# Tuning a minibinder for a GIY-YIG domain protein

The target is a GIY-YIG domain-containing protein from Methanomicrobiaceae, possibly just one domain of it: MNEKGIYCLVFRNPGTTLGIGSLGDVEFSPGWHIYVGSALGQAGFSRVRRHVSLSVEKNKKPRWHVDYLLTSAYFELESVFCGKTAERLECILAGLLGGENVPGFGCSDCRCGSHFFHRDDNPEDEVRSAFEALNLPVHMKKIK

The starting design is a 64-residue helical minibinder: QSLSPDTVLAIAKAITRFLRRLFGSAATPLIEEILEEYDYYEEHEGDPAEFFRFVRDAIRRFLQ

The predicted pose of the binder on its target:
Amino acid sequence: MNEKGIYCLVFRNPGTTLGIGSLGDVEFSPGWHIYVGSALGQAGFSRVRRHVSLSVEKNKKPRWHVDYLLTSAYFELESVFCGKTAERLECILAGLLGGENVPGFGCSDCRCGSHFFHRDDNPEDEVRSAFEALNLPVHMKKIK
Amino acid sequence: QSLSPDTVLAIAKAITRFLRRLFGSAATPLIEEILEEYDYYEEHEGDPAEFFRFVRDAIRRFLQ
Repeated sequence: MNEKGIYCLVFRNPGTTLGIGSLGDVEFSPGWHIYVGSALGQAGFSRVRRHVSLSVEKNKKPRWHVDYLLTSAYFELESVFCGKTAERLECILAGLLGGENVPGFGCSDCRCGSHFFHRDDNPEDEVRSAFEALNLPVHMKKIK
Repeated sequence: QSLSPDTVLAIAKAITRFLRRLFGSAATPLIEEILEEYDYYEEHEGDPAEFFRFVRDAIRRFLQ
């Protein structure tokens, strides 16, 4: 049985434009981006391991919005943050982060405006603080 | 006629138990891949046929 919860993926990118499936072409400002997701299903945090593996191997056609980033040479996955919970807190976490975002990104099964946020500076301390604001012990792993 | 997500899950779990029985711990990555695909299918109100095609293909790759 895999542990469950919510997570963030922290990407670094140059300025670029990418096609993101049903969203069409999306312009991404240079800097960092934060993806907010959940791993509350049968696989639990195996989903996060799947994302990390895809970012390295780039061996599958993209299906999620985030897959277009994981398989892109322009987006580098720098770190992953995981917080254990049985609660659906991913939209609340996205709301705590807020700010410049990619509308509709990652929101196929929720009512949030976006699960994908841009920052000019490295957001890793901000992300950790957001998990702490939810009273979630957070584990971070550097990928790059 | 579409299968319910609960029925799809029951079938998927039966497959994963069978794979574990046949291959032991070597099946762990395959089992995780199947369950992650189930979660995607369930979250996106996907097509059961597409899910089981994925499972078939994942098993084929594992057996190569």

The site on the target includes a loop carrying G41, Q42 and A43, a helix presenting S46, R47, R49 and R50, and another loop bearing R63 and W64. The binder meets it mainly with helix 2, while its L9 and K13 reach in from helix 1.

All structures and outcomes here come from computation, not from experiment. Each variant is built from the best design so far, called the parent sequence, and compared with it. Substitutions always refer to the binder.

## 1. K13→Y, E33→Q, D39→N

The binder's K13 hydrogen-bonds to target Q42, and its E33 grazes target K60. Its D39 rests on target G41 and Q42 and hydrogen-bonds to the backbone of Q42 and A43. Quick check: gain, loss or wash?

Prediction: A large loss.

No reliable binding pose emerges. Asparagine is similar in shape to aspartate but lacks the charge that suits backbone NH groups. That may matter, though the other substitutions could share the blame.

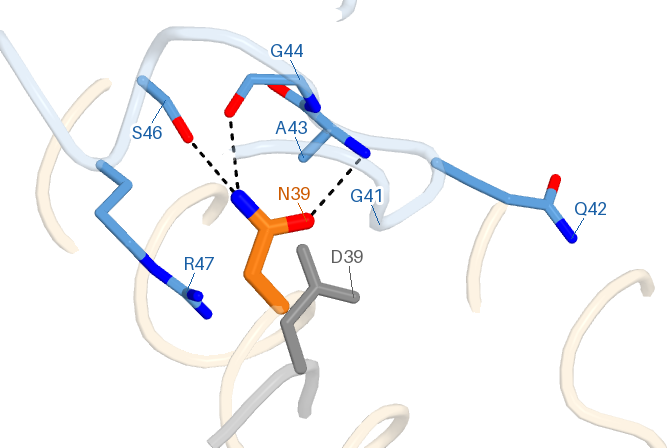
D39→N near target G41, Q42 and A43, with the old side chain gray, the new one orange and target residues blue. In every panel, a dashed line is a polar contact in that particular model; the text counts only contacts that most of the models share.

## 2. L9→Y, E36→N, Y40→R

In the binder, L9 touches target Q42, E36 lies against target A43 and R50, and Y40 leans on target R63 and W64. Does this set push predicted affinity up or down?

Prediction: Down.

The new Y9 and N36 hydrogen-bond to target Q42 and S46 respectively, and binder F54 reaches target R63. But K13 loses its hydrogen bond, and R40 puts a positive charge beside target R63. These costs may outweigh the new contacts.

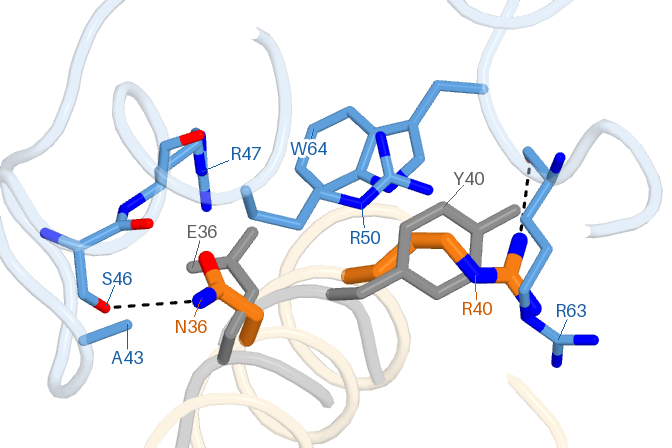
E36→N and Y40→R near target A43, S46, R63 and W64.

## 3. L9→V, L35→F, E36→S

The binder's L9 and L35 both contact target Q42, with L35 also covering A43. Its E36 meets target A43 and R50. How should we rate these substitutions?

Prediction: Harmful, most likely.

V9 and F35 keep the same partners, but little S36 hardly reaches the target, and K13's hydrogen bond disappears again. Thinner coverage around target A43 and R50 is a plausible cost.

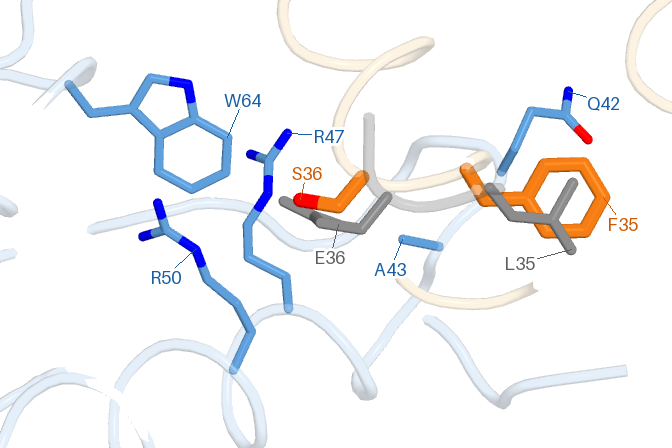
E36→S and L35→F near target Q42, A43 and R50.

## 4. K13→H, D39→T

Binder K13 and D39 both hydrogen-bond to the target's Q42 loop. Should we expect this variant to bind less well than the parent sequence?

Prediction: Yes, far weaker binding is expected.

The model cannot place the binder with confidence. Histidine lacks lysine's reach, and threonine has no carboxylate to offer the backbone, so either could loosen the hold on this loop.

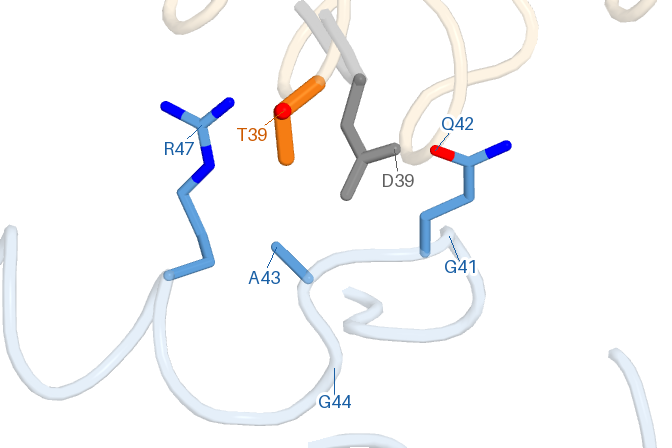
D39→T beside target G41, Q42 and A43.

## 5. L35→I, Y40→D

The binder's L35 sits against target Q42 and A43, and its Y40 against target R63 and W64. How does this pair look for predicted binding?

Prediction: Very poor.

The pose becomes uncertain. Aspartate might seem a natural partner for target R63, but it gives up the broad ring that can lie against arginine and tryptophan. Isoleucine's different branching may also fit less well.

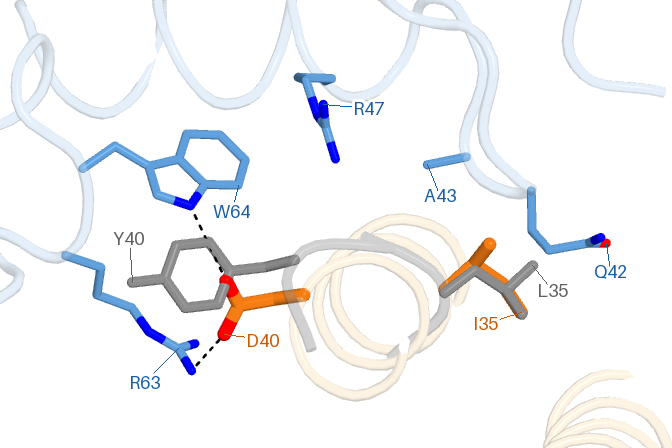
Y40→D and L35→I near target Q42, A43, R63 and W64.

## 6. E36→R, D39→N

Binder E36 contacts target A43 and R50, while binder D39 grips the neighboring loop backbone. Do these substitutions tend to improve or spoil modelled binding?

Prediction: They spoil it badly.

No convincing complex forms. The variant removes two negative charges and adds a positive one near target R47 and R50, so repulsion could compound the loss of aspartate.

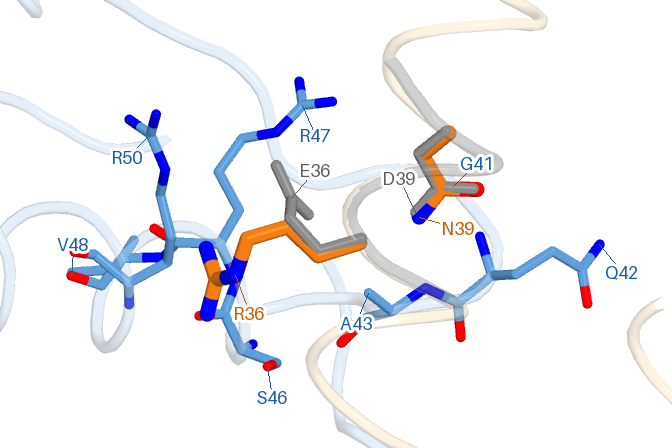
D39→N and E36→R, laid onto the parent's pose, near target Q42, A43, R47 and R50.

## 7. E32→P, E36→D, Y40→L

The binder's E32 touches target S46 and forms a salt bridge with R49. Its E36 covers target A43 and R50, and its Y40 covers target R63 and W64. Gain, loss or wash?

Prediction: A heavy loss.

There is no trustworthy pose to inspect. Proline cannot make the salt bridge and may distort helix 2, while the other substitutions shrink side chains that touch the target.

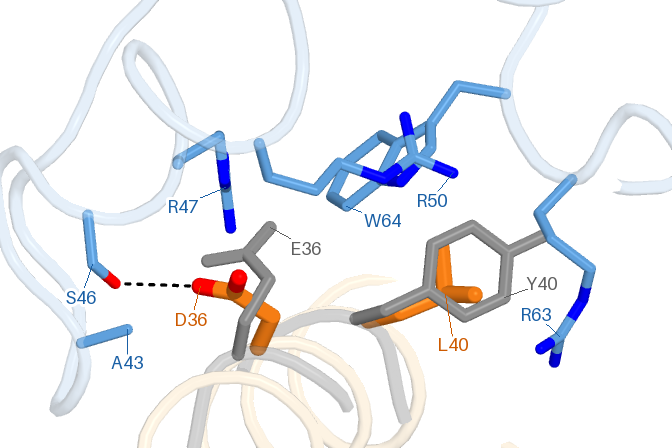
E36→D and Y40→L near target A43, R50, R63 and W64.

## 8. E33→N, E37→D, D39→E

Binder E33 only brushes target K60, binder E37 pairs with target R63, and binder D39 holds the Q42 loop. Which way does predicted affinity move?

Prediction: Sharply down.

The binder finds no dependable placement. Positions 37 and 39 keep their charge but change length, hinting that the exact position of a carboxylate matters.

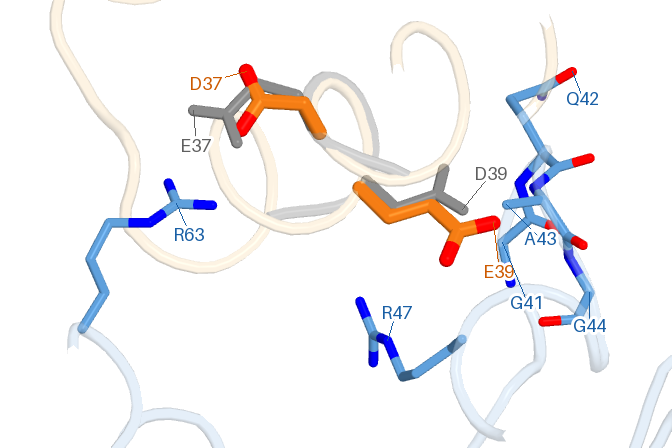
D39→E and E37→D, laid onto the parent's pose, near target Q42, A43 and R63.

## 9. E36→N, E37→K, D39→E

In the parent sequence, E36 meets target A43 and R50, E37 forms a salt bridge with target R63, and D39 bonds to the target's loop backbone. How does this combination rate?

Prediction: Very harmful, most likely.

The pose is unresolved. Lysine would turn attraction to target R63 into repulsion, and glutamate may be too long for the backbone hydrogen bonds.

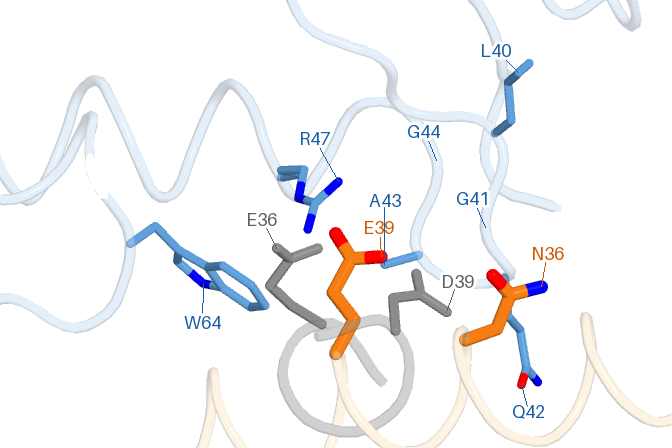
D39→E and E36→N near target Q42, A43 and R47.

## 10. E36→W, E43→W, H44→S

The binder's E36 rests on target A43 and R50. Its E43 forms a salt bridge with target R47 but lies near the like-charged D109, and its H44 skims target S108. Would we anticipate weaker binding?

Prediction: Yes, much weaker.

W36 spreads across target A43, S46, R47 and R50 and hydrogen-bonds to S46. W43 contacts target W64 and D109, while S44 has no lasting contact. The lost salt bridge or the added bulk may hurt, but the contacts alone do not explain so large a drop.

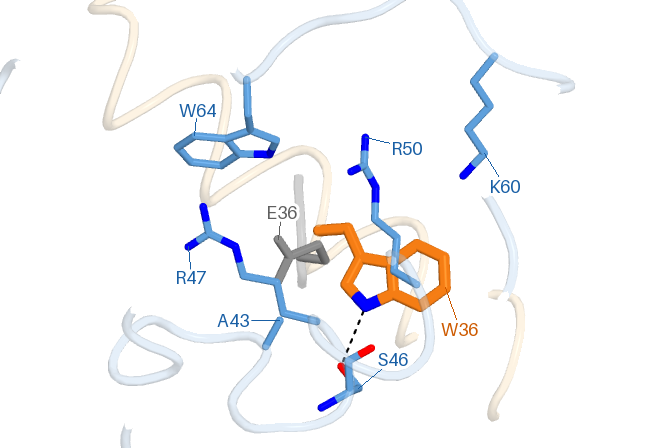
E36→W among target A43, S46, R47 and R50.

## 11. K13→R, D39→Y

Binder K13 hydrogen-bonds to target Q42, and binder D39 to the backbone of target Q42 and A43. What is the outlook for binding?

Prediction: Poor, with a steep decline.

No credible pose is found. Arginine preserves lysine's charge, so suspicion falls more on tyrosine, a bulky neutral ring replacing a compact carboxylate.

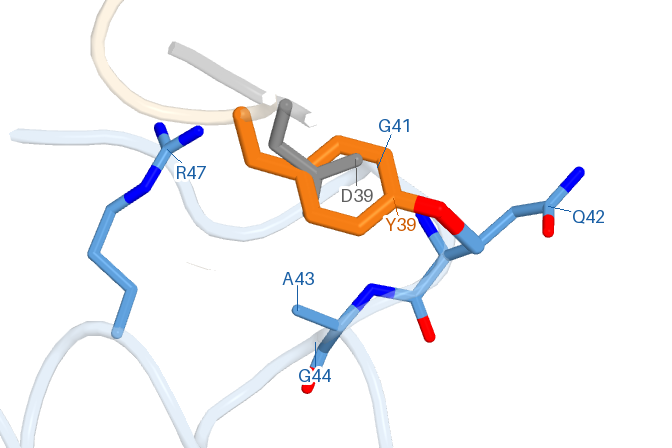
D39→Y beside target G41, Q42 and A43.

## 12. E36→L, D57→A

The binder's E36 lies against target A43 and R50, while its D57, on helix 3, makes no steady contact. Does the pair help or hurt modelled binding?

Prediction: It helps.

L36 touches target R47 as well as A43 and R50. Arginines have greasy stems beneath their charged tips, and together with alanine these plausibly make a good seat for leucine. A57 stays off the interface, though an indirect contribution is possible. Both substitutions enter the parent sequence.

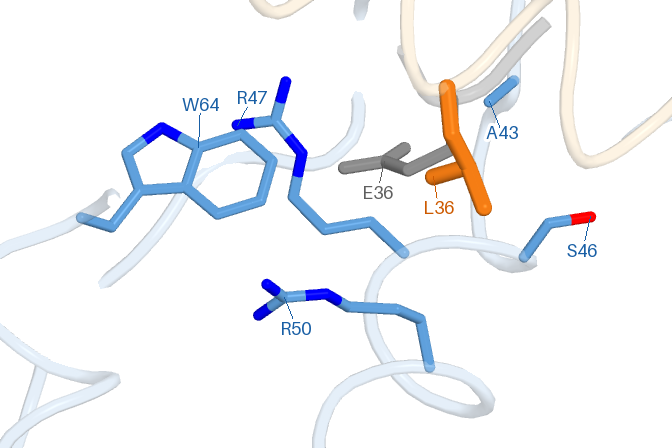
E36→L against target A43, R47 and R50.

## 13. E32→H, L35→W, H44→P

In the new parent sequence, E32 hydrogen-bonds to target S46 and pairs with R49. Binder L35 contacts target Q42 and A43, and binder H44 grazes target W64. A gain, a loss or neither?

Prediction: A large loss.

The model settles on no clear pose. Histidine gives up the negative charge, tryptophan may crowd the target loop, and proline could disturb helix 2.

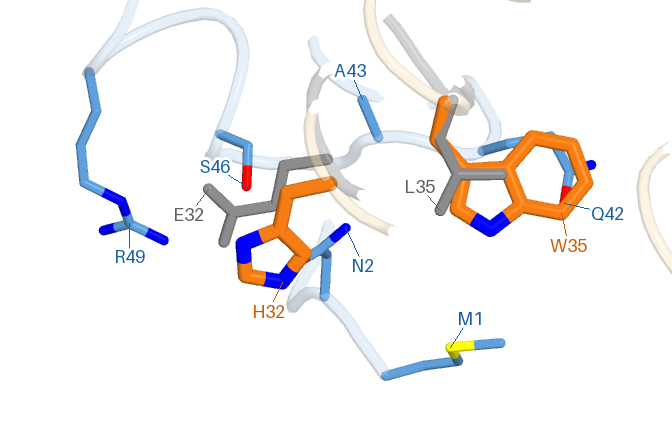
L35→W and E32→H near target Q42, A43, S46 and R49.

## 14. L36→P, E37→L, H44→S

Binder L36 nestles against target A43, R47 and R50. Binder E37 pairs with target R63, and binder H44 lightly touches target W64. Does predicted affinity rise or fall?

Prediction: It falls a long way.

P36 keeps target A43 and R50 but loses R47, L37 scarcely meets target R63, and S44 has no steady partner. Binder F54 picks up contact with R63, apparently too little to offset a lost salt bridge and a mid-helix proline.

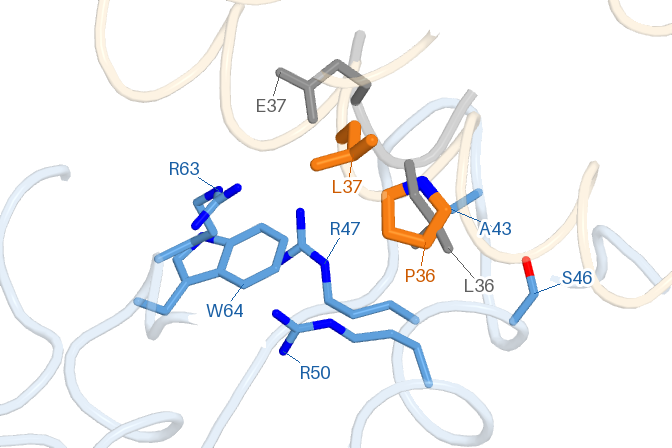
L36→P and E37→L near target A43, R47, R50 and R63.

## 15. F18→R, E32→D, E42→Y

The binder's E32 hydrogen-bonds to target S46 and forms a salt bridge with R49. Its F18 and E42 have no steady target contacts. How should we rate this trio?

Prediction: Beneficial, most likely.

D32 keeps the salt bridge and still touches target S46, but now hydrogen-bonds to target N2 instead. The shorter side chain may position its carboxylate better. R18 and Y42 remain off the interface, yet could contribute through the fold or overall charge. All three join the parent sequence.

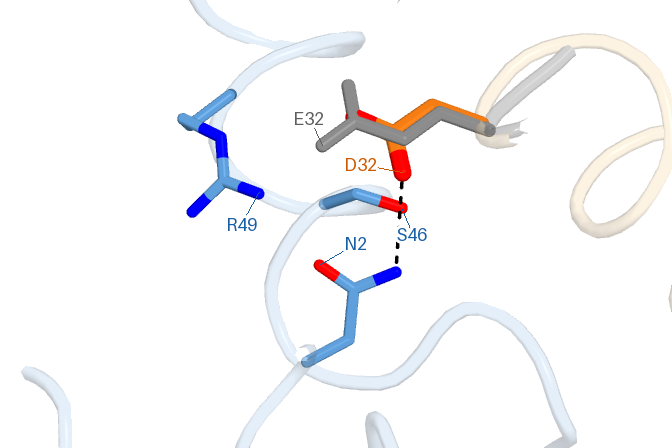
E32→D among target N2, S46 and R49.

## 16. K13→Y, D39→H, Y40→E

Binder K13 and D39 hydrogen-bond to the target's Q42 loop, and binder Y40 lies on target R63 and W64. Should we expect weaker binding than the parent sequence offers?

Prediction: Yes, far weaker.

No reliable pose appears. The variant probably disrupts both the hydrogen bonds to the loop and the aromatic packing nearby.

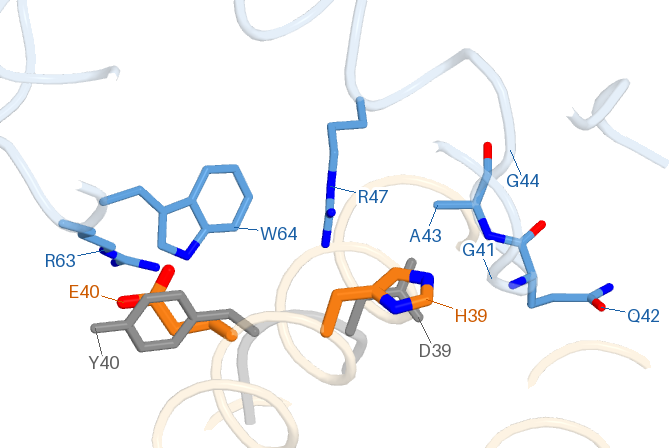
D39→H and Y40→E near target Q42, A43, R63 and W64.

## 17. D32→E, E37→Y

The binder's D32 engages target N2, S46 and R49, and its E37 forms a salt bridge with target R63. How does this pair look?

Prediction: Poor, as binding declines.

E32 retains target S46 and R49 but loses the hydrogen bond to N2. Y37 lies against target R63 without a salt bridge. The result fits a preference for aspartate at 32, but the loss at 37 could equally explain it.

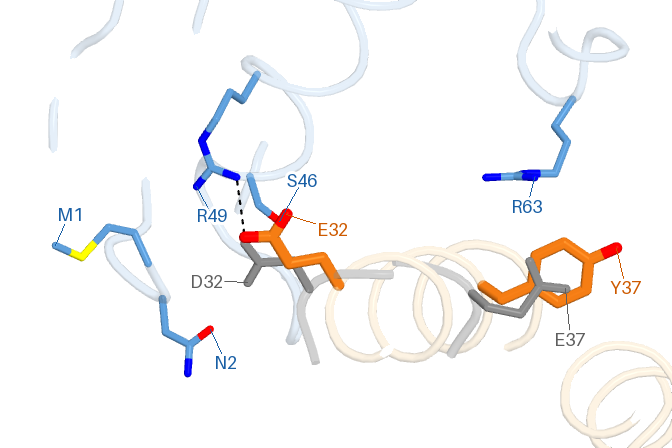
D32→E and E37→Y near target N2, S46, R49 and R63.

## 18. L9→I, D32→N, L36→M

Binder L9 touches target Q42, binder D32 engages target N2, S46 and R49, and binder L36 covers target A43, R47 and R50. Do these conservative substitutions improve or spoil modelled binding?

Prediction: They tend to spoil it.

I9 still meets target Q42, and M36 extends its contacts to target S46 and W64. N32 keeps the hydrogen bond to target N2 but forfeits the R49 salt bridge, a plausible cost that broader packing does not repay.

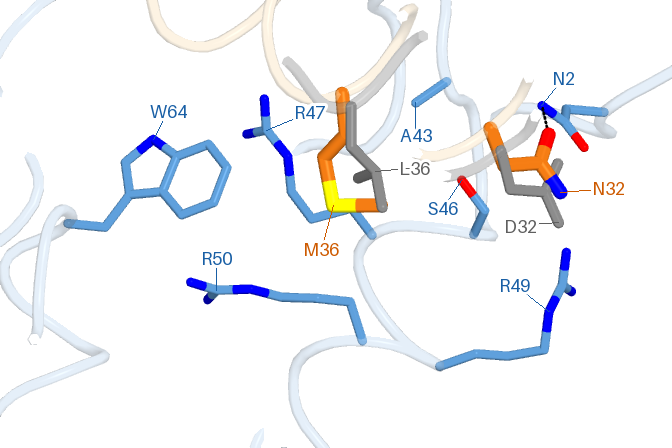
L36→M and D32→N near target N2, A43, R47, R49 and R50.

## The final design

The best design is variant 15, which carries F18→R, E32→D, E36→L, E42→Y and D57→A. It is predicted to bind far better than the starting design, with a confidently modelled interface.

Its sequence is: QSLSPDTVLAIAKAITRRLRRLFGSAATPLIDEILLEYDYYYEHEGDPAEFFRFVRAAIRRFLQ

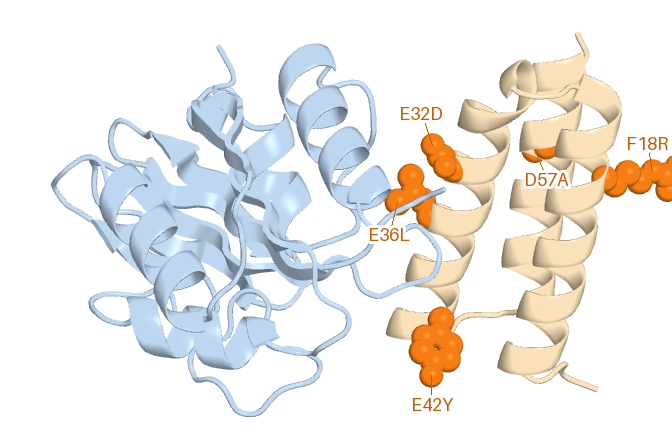
The final complex, with the target pale blue, the binder pale orange and side chains that differ from the start as orange spheres.

## What this target wants

At the target's G41–A43 loop, the predictions favor aspartate at binder position 39, hydrogen-bonded to the backbone. Every variant replacing it loses a reliable pose, even with asparagine or glutamate, although each carries other substitutions too. Around it, binder L9, L35 and Y38 supply packing, and K13 hydrogen-bonds to target Q42.

Between target A43, R47 and R50, the predictions favor a medium-sized hydrophobic side chain, specifically leucine at binder position 36. Variants with polar residues, proline, tryptophan or methionine there fare worse than their parents, again alongside other changes. Against target R63 and W64, the favored residue is tyrosine at binder position 40.

The models also favor acids facing the target's arginines. Binder D32 pairs with target R49 and reaches N2, binder E37 pairs with target R63, and binder E43 pairs with target R47 while hydrogen-bonding to W64.

The predictions argue against positive charges beside those arginines, prolines in helix 2, and giving up a salt bridge for a larger contact surface.